Side-chain replacements in a nanobody against a Bacillus WGR domain-containing protein

Target, a WGR domain-containing protein from Bacillus (possibly a single domain of it): MIHQYEIDFSVVYGGKEKGLQSAIIPANSLEEANKKLKSEVKRRFGKCYVRIHTANLYVSEDSRYAIV

Starting nanobody (VHH), numbered sequentially rather than by an antibody scheme: QVQLQESGGGLVQPGGSLRLSCSASGSGFIIYKMGWYRQALGKQRELVANIDRGGNANYIDSVKGRFTISRDNAKNMVYLQMNSLKPEDTAVYFCNARASYRDSSDIIYRYWGQGTQVTVSS

Predicted starting complex, target first:
């Protein structure tokens, strides 16, 4: 079953760590979400790697409004 | 990547008004939703309002009727008009954007600005 995972990460490029970023990834598991994010970031930016800081099931901030 | 820059914060008396602005820069992105969050001293960051590309806006109950979010899609700008300000609105206000790359990702990135201080005090 596909879930949404929120991953806080940074990108290390040229030995320098860029600021913290956040992404929401559809995946069947947290492990798949991590692999998907790492693959996409490397595909897009090339010579870099992804440092995962936190990774959890996504809880929508918008759900507090009961309007979507 | 998307970069966000806020402006318009400041000190204002109760009952006053402020207008916050946020510009989003970057290429290769579709920005699905922009919004404003706030964080008061010692509290968790909370959503205030957001708006999608179609102009559909959402607000938390405590600001309904007082705050208005609007968006200029052509300029990638979002605005928060804050009227009838109260001391409890005092916080750092952060712009937020949800975006994805045009070229093939189902990954949604969330970007944050650095924040702008709003202080409501006599």
């Amino acid at each position: 079953m596909i879930h949404q995972y929120e991953i806080d990460f940074s990108v290390v490029y040229g030995g320098k760590e860029k600021g913290l970023q956040s992404a929401i990834i559809p995946a069947n598991s947290l492990e798949e979400a991590n692999k998907k994010l790492k693959s996409e970031v490397k595909r897009r930016f090339g010579k870099c790697y992804v440092r995962i800081h936190t990774a959890n099931l996504y809880v929508s901030e918008d759900s507090r409004y009961a309007i979507v | 990547q998307v970069q966000l820059q806020e402006s318009g914060g400041g000190l204002v008396q109760p009952g006053g008004s402020l207008r916050l602005s946020c510009s989003a820069s970057g290429s290769g992105f579709i920005i699905y939703k922009m919004g404003w969050y706030r964080q008061a001293l010692g509290k968790q960051r909370e959503l205030v309002a957001n708006i999608d590309r179609g102009g559909n806006a959402n607000y938390i109950d405590s600001v309904k009727g007082r705050f208005t979010i609007s968006r200029d899609n052509a300029k990638n700008m979002v605005y928060l008009q804050m009227n009838s300000l109260k001391p409890e609105d005092t916080a750092v206000y952060f712009c937020n954007a949800r975006a994805s790359y045009r070229d093939s990702s189902d990954i949604i990135y969330r970007y944050w600005g650095q924040g702008t201080q709003v202080t409501v005090s006599s």

All structures and outcomes below were predicted computationally, and none was tested experimentally.

1. The replacement S104R, in the binder's CDR3, was favored by the calculation. Serine had only grazed target R43, whereas arginine lay against target E40 and formed a salt bridge with it. A long, positive side chain apparently suited this acidic spot on the helix, even with the like charge of target K36 nearby. R104 was carried forward.

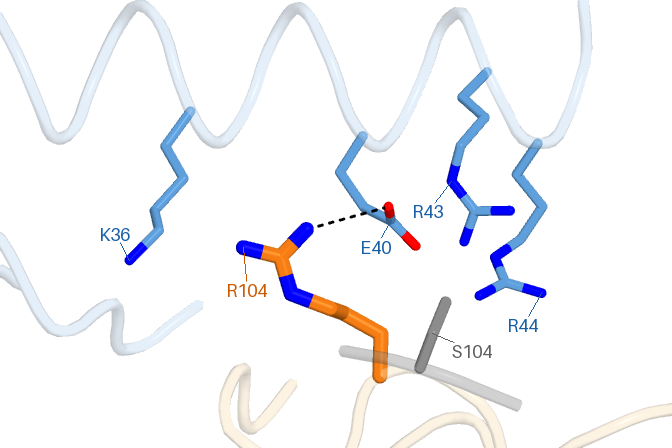
Binder S104R near target K36, E40, R43 and R44, with the old side chain in gray, the new one in orange and target residues in blue. Dashes in these pictures mark polar contacts in a single prediction; a bond that most other predictions lack is treated as absent in the text.

2. I107V, also in CDR3, was predicted to impair binding. Isoleucine had spanned target I25 on a strand and E40 on the helix, but the shorter valine reached only I25. Binder D106 also lost its salt bridge to target K36, while binder Q1 gained a contact with target F45. Valine was probably too small to fill the space between strand and helix, and I107 stayed.

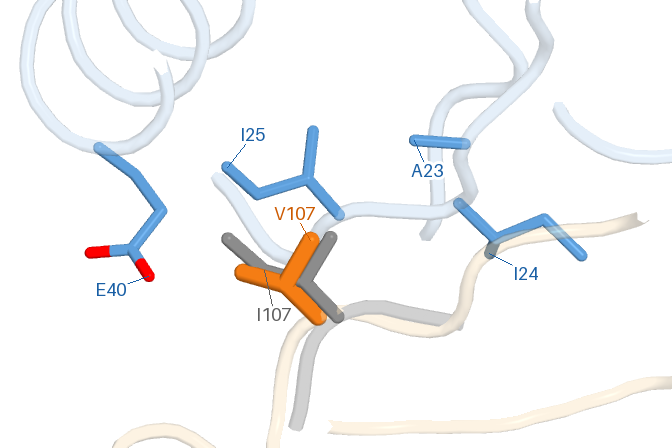
Binder I107V with target A23, I24, I25 and E40.

3. The next candidate, R104K in CDR3, was about level with the best design so far by the score. Lysine still rested against target E40, but had neither the salt bridge nor the close approach to target K36. This suggested that a long, positive side chain could serve here without that particular bridge. R104 was retained.

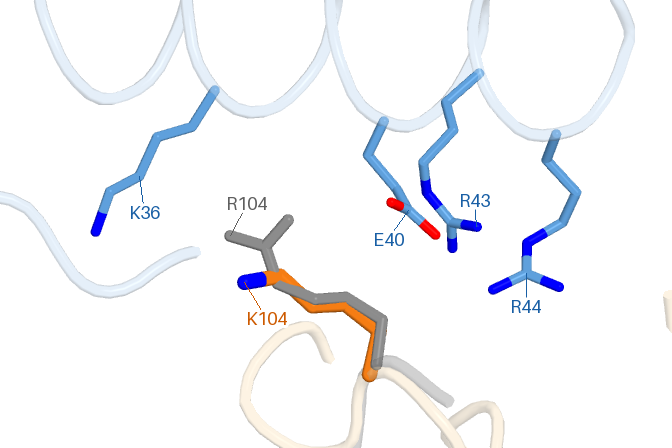
Binder R104K beside target K36, E40, R43 and R44.

4. D103Y in CDR3 was disfavored by the calculation. Although close to the like charge of target E40, the aspartate had formed salt bridges with target R43 and R44. Tyrosine made no lasting contact, and a new hydrogen bond from binder Y101 to target R44 apparently did not make up for the lost charge pairing. D103 was kept.

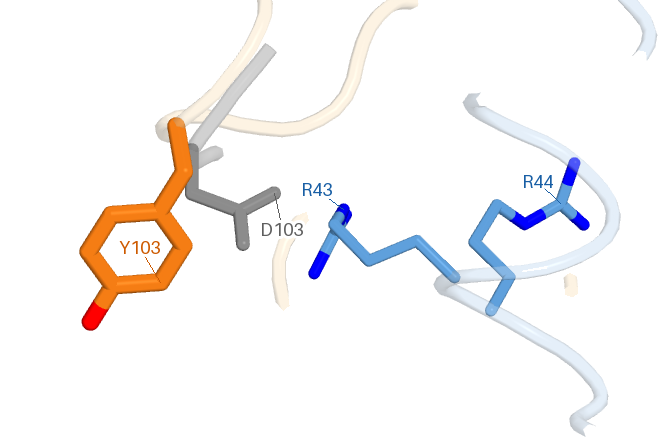
Binder D103Y with target R43 and R44.

5. In CDR1, Y32H was predicted to be harmless, with no clear gain. Neither ring made steady contact with the target, which probably explained the indifference. The best design so far kept Y32.

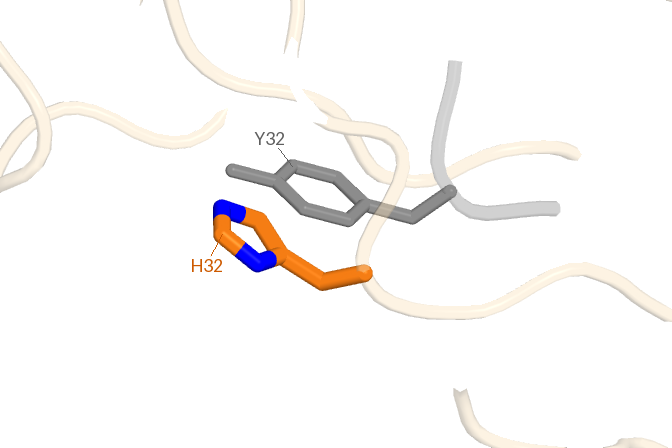
Binder Y32H, with no target residue near enough to be drawn.

6. R104E and I107L, made together in CDR3, were far inferior by the score. R104 had paired with target E40, and I107 had nestled against target I25 and E40, but this candidate could not be placed reliably on the target. Glutamate may have been repelled by E40, and the different branching of leucine may have fitted poorly. The two effects could not be separated, and both replacements were dropped.

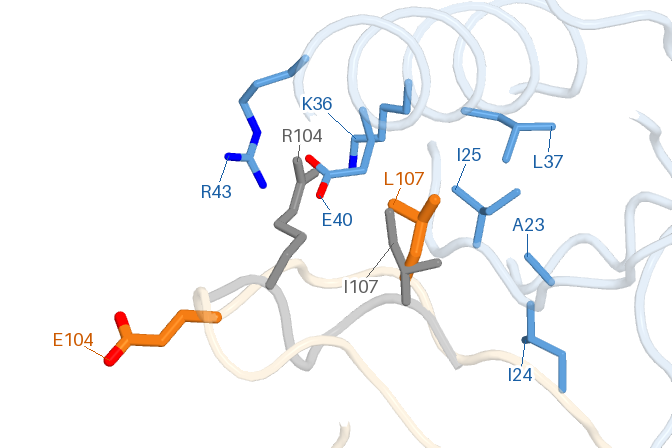
Binder R104E and I107L among target residues including I25, K36, E40 and R43.

7. The CDR3 replacement D106S was predicted to impair binding severely. Aspartate had lain against target P26 and formed a salt bridge with target K36. With serine, no dependable bound arrangement emerged. The aspartate may have helped to seat or shape the loop, though it was unclear whether either contact was responsible. D106 remained.

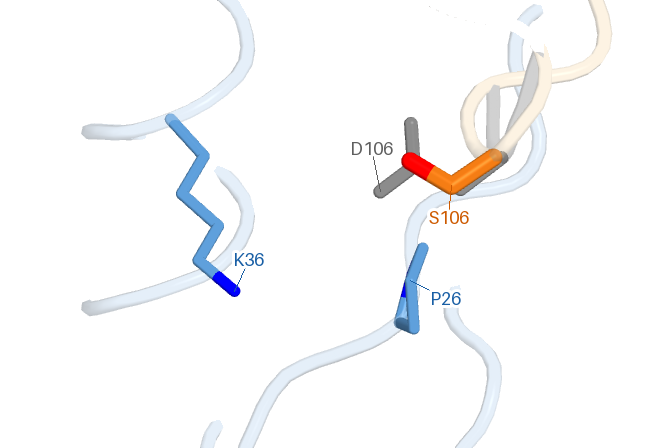
Binder D106S next to target P26 and K36.

8. N58D in CDR2 was neither favored nor disfavored by the calculation. The binder shifted on the target, but neither asparagine nor aspartate held a contact there, so the added charge seemed to have found no partner. The replacement was not carried forward.

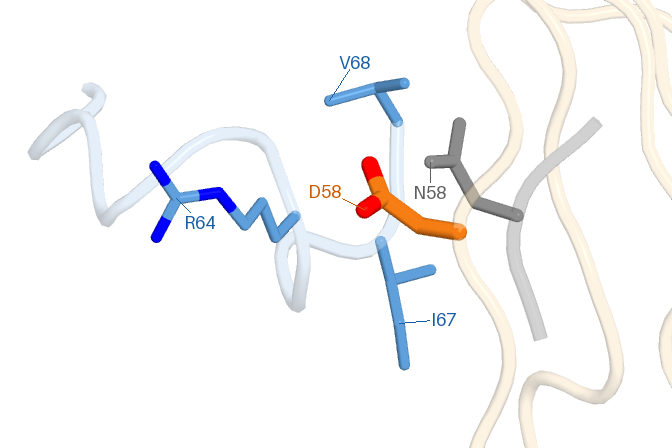
Binder N58D with target R64, I67 and V68.

9. A candidate combining N58W in CDR2 with D103Y in CDR3 was inferior by the score. Tryptophan reached target Y65 and A66 from a previously unengaged position. Y103 leaned on target R43, and binder Y101 and Y109 gained hydrogen bonds to target R44, but the aspartate's salt bridges to both arginines were gone. Since D103Y alone had also been disfavored, their loss was the likeliest cause, and the value of W58 itself remained unknown. Neither replacement was kept.

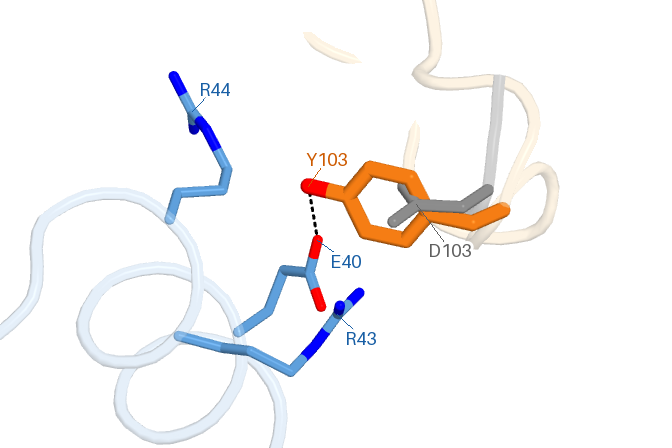
Binder D103Y near target E40, R43 and R44.

10. R98F and I107F, both in CDR3, were together predicted to improve binding. R98 had lacked a steady partner in the best design so far, whereas F98 settled against target I24. F107 kept the isoleucine's contacts with target I25 and E40 and extended to P26 and K36. That lysine no longer sat close to binder R104, and it lost its salt bridge with binder D106. The rings plausibly covered more nonpolar surface, including the carbon stems of the charged helix residues, although neither could be credited alone. Both were carried forward.

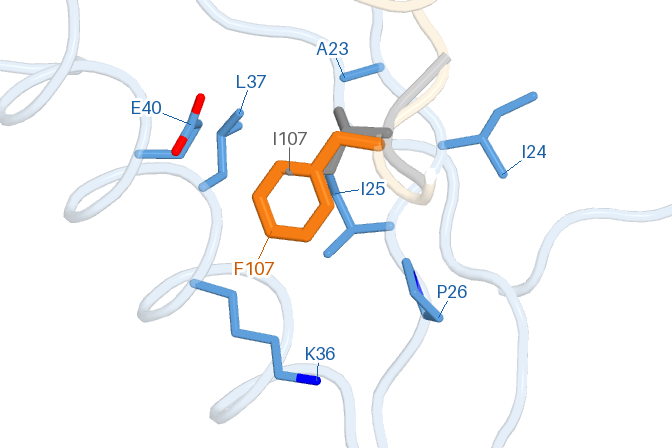
Binder I107F among target residues including I25, P26, K36 and E40.

11. The CDR3 pair D103G and D106K was strongly disfavored by the calculation. Neither new residue engaged the target, so the salt bridges from D103 to target R43 and R44 disappeared, as did the contact of D106 with target P26. Binder R104 also lost its packing against target E40, and binder F107 its contact with P26. Removing two negative charges and adding a positive one probably suited this largely basic helix poorly, and glycine may have loosened the loop. Both aspartates stayed.

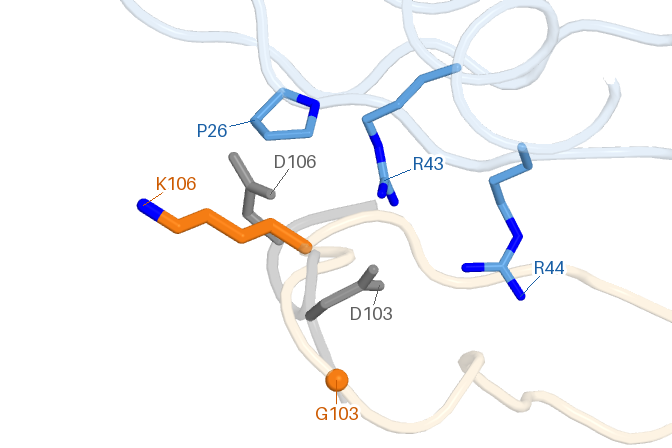
Binder D103G and D106K with target P26, R43 and R44.

12. F107M with Y109M, again in CDR3, was predicted to be very harmful. M107 still touched target I25, K36 and E40 but missed P26. M109 met target F9, S22 and A23, where tyrosine had met only A23, and the binder moved on the target. The contacts alone did not explain so large a decline, though flexible methionines may have braced the loop less well than rings. The candidate was set aside.

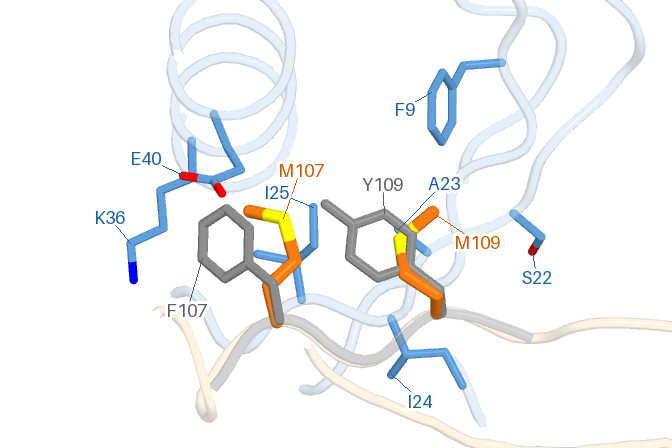
Binder F107M and Y109M with target residues including F9, S22, A23, I25, K36 and E40.

13. F98N, near the start of CDR3, proved inferior by the score. The small, polar asparagine gave up the ring's contact with target I24, and although binder R110 now touched I24, this apparently did not compensate. The result supported a contribution from nonpolar packing by F98, which was retained.

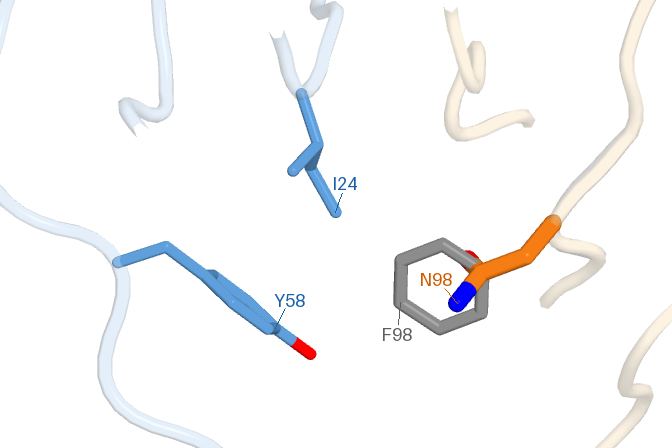
Binder F98N beside target I24 and Y58.

14. For F107D in CDR3, the prediction was a large impairment of binding. Phenylalanine had fitted among target I25, P26, K36 and E40, while the aspartate candidate had no trustworthy placement. A short, charged side chain would be expected to leave that nonpolar surface uncovered and to repel E40. F107 stayed.

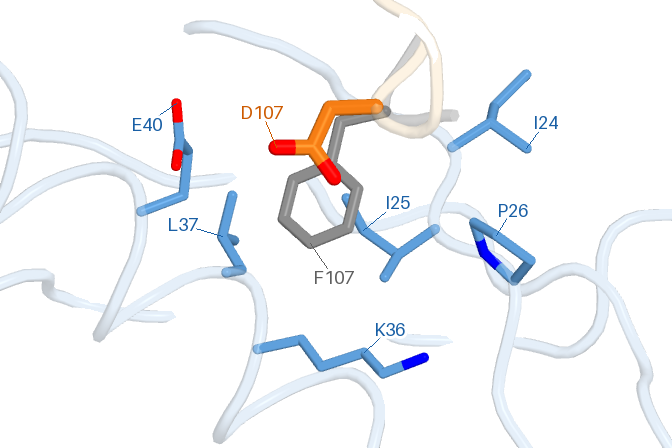
Binder F107D with target I24, I25, P26, K36, L37 and E40.

15. R110K, toward the end of CDR3, was predicted to be helpful. Lysine preserved the arginine's salt bridge with target E6 and its backbone hydrogen bond with the backbone of target S22, and it added packing against S22 and I24. The slimmer side chain may have lain more closely along the target strand while supplying the same charge. This candidate became the best design so far.

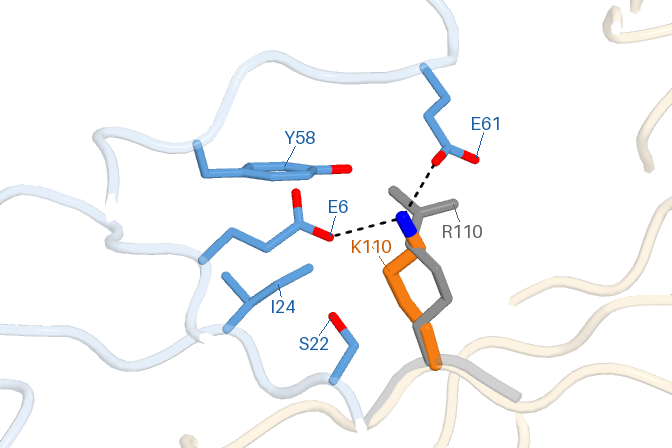
Binder R110K near target E6, S22, I24, Y58 and E61.

16. Y59W in CDR2 left predicted binding essentially unchanged. Neither tyrosine nor tryptophan made a persistent contact with the target, so the larger ring presumably had nothing to cover. Y59 was kept.

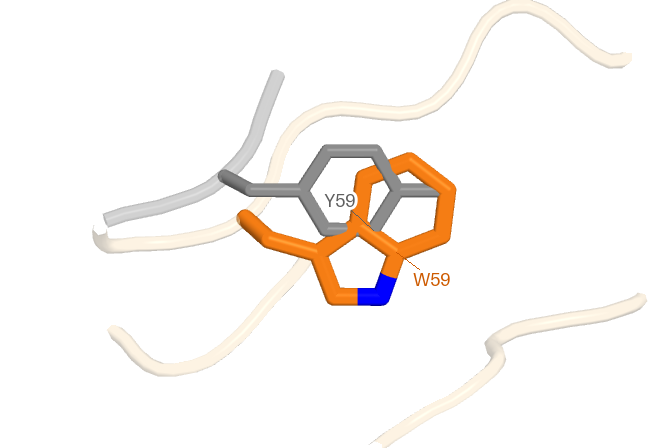
Binder Y59W, with no target residue close enough to be shown.

The best design overall was candidate 15, carrying R98F, S104R, I107F and R110K. It was far superior to the starting design by the score, and its interface was predicted with moderate confidence.

Final sequence: QVQLQESGGGLVQPGGSLRLSCSASGSGFIIYKMGWYRQALGKQRELVANIDRGGNANYIDSVKGRFTISRDNAKNMVYLQMNSLKPEDTAVYFCNAFASYRDRSDFIYKYWGQGTQVTVSS

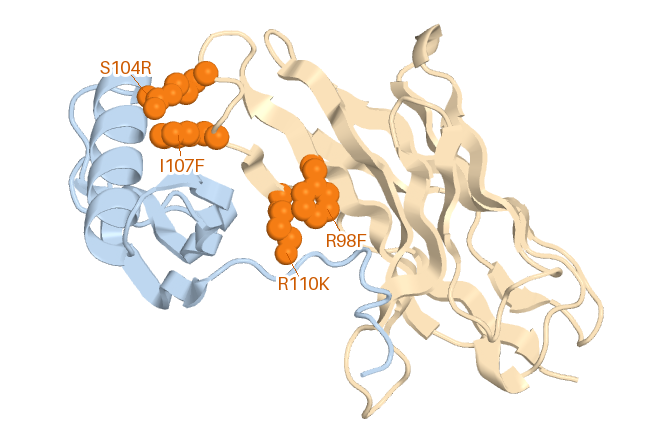
The whole final complex, with the target in pale blue, the binder in pale orange and the side chains changed by R98F, S104R, I107F and R110K as orange spheres.

Against this target, the predictions favored a CDR3 that ran along the strand containing target S22 and I24 and reached across to the neighboring helix. Binder I108 and K110 paired backbone to backbone with target I24 and S22, respectively. Around them, the preferred side chains were aromatic: F98 on target I24, F107 between strand and helix, and Y109 on target F9 and A23, although Y109 was never replaced alone. At binder position 110, lysine was preferred to arginine as the partner for target E6.

Along the helix, the calculation favored matched charges, with aspartate at binder position 103 facing target R43 and R44, and arginine or lysine at 104 against target E40. Aspartate was also preferred at binder position 106, beside target P26, even though its salt bridge to target K36 was absent from the final design. Other modelled contacts were left untested: binder Y101 with target R44, binder Q1 with target Q21, and binder K33 and N50 with target D62.

The predictions argued against removing either of those aspartates, putting a small or acidic residue at binder position 107, or making 98 small and polar. The pairs R104E with I107L and F107M with Y109M were also strongly disfavored. Single replacements at binder positions 32, 58 and 59, none of which made steady contact with the target, offered no predicted gain.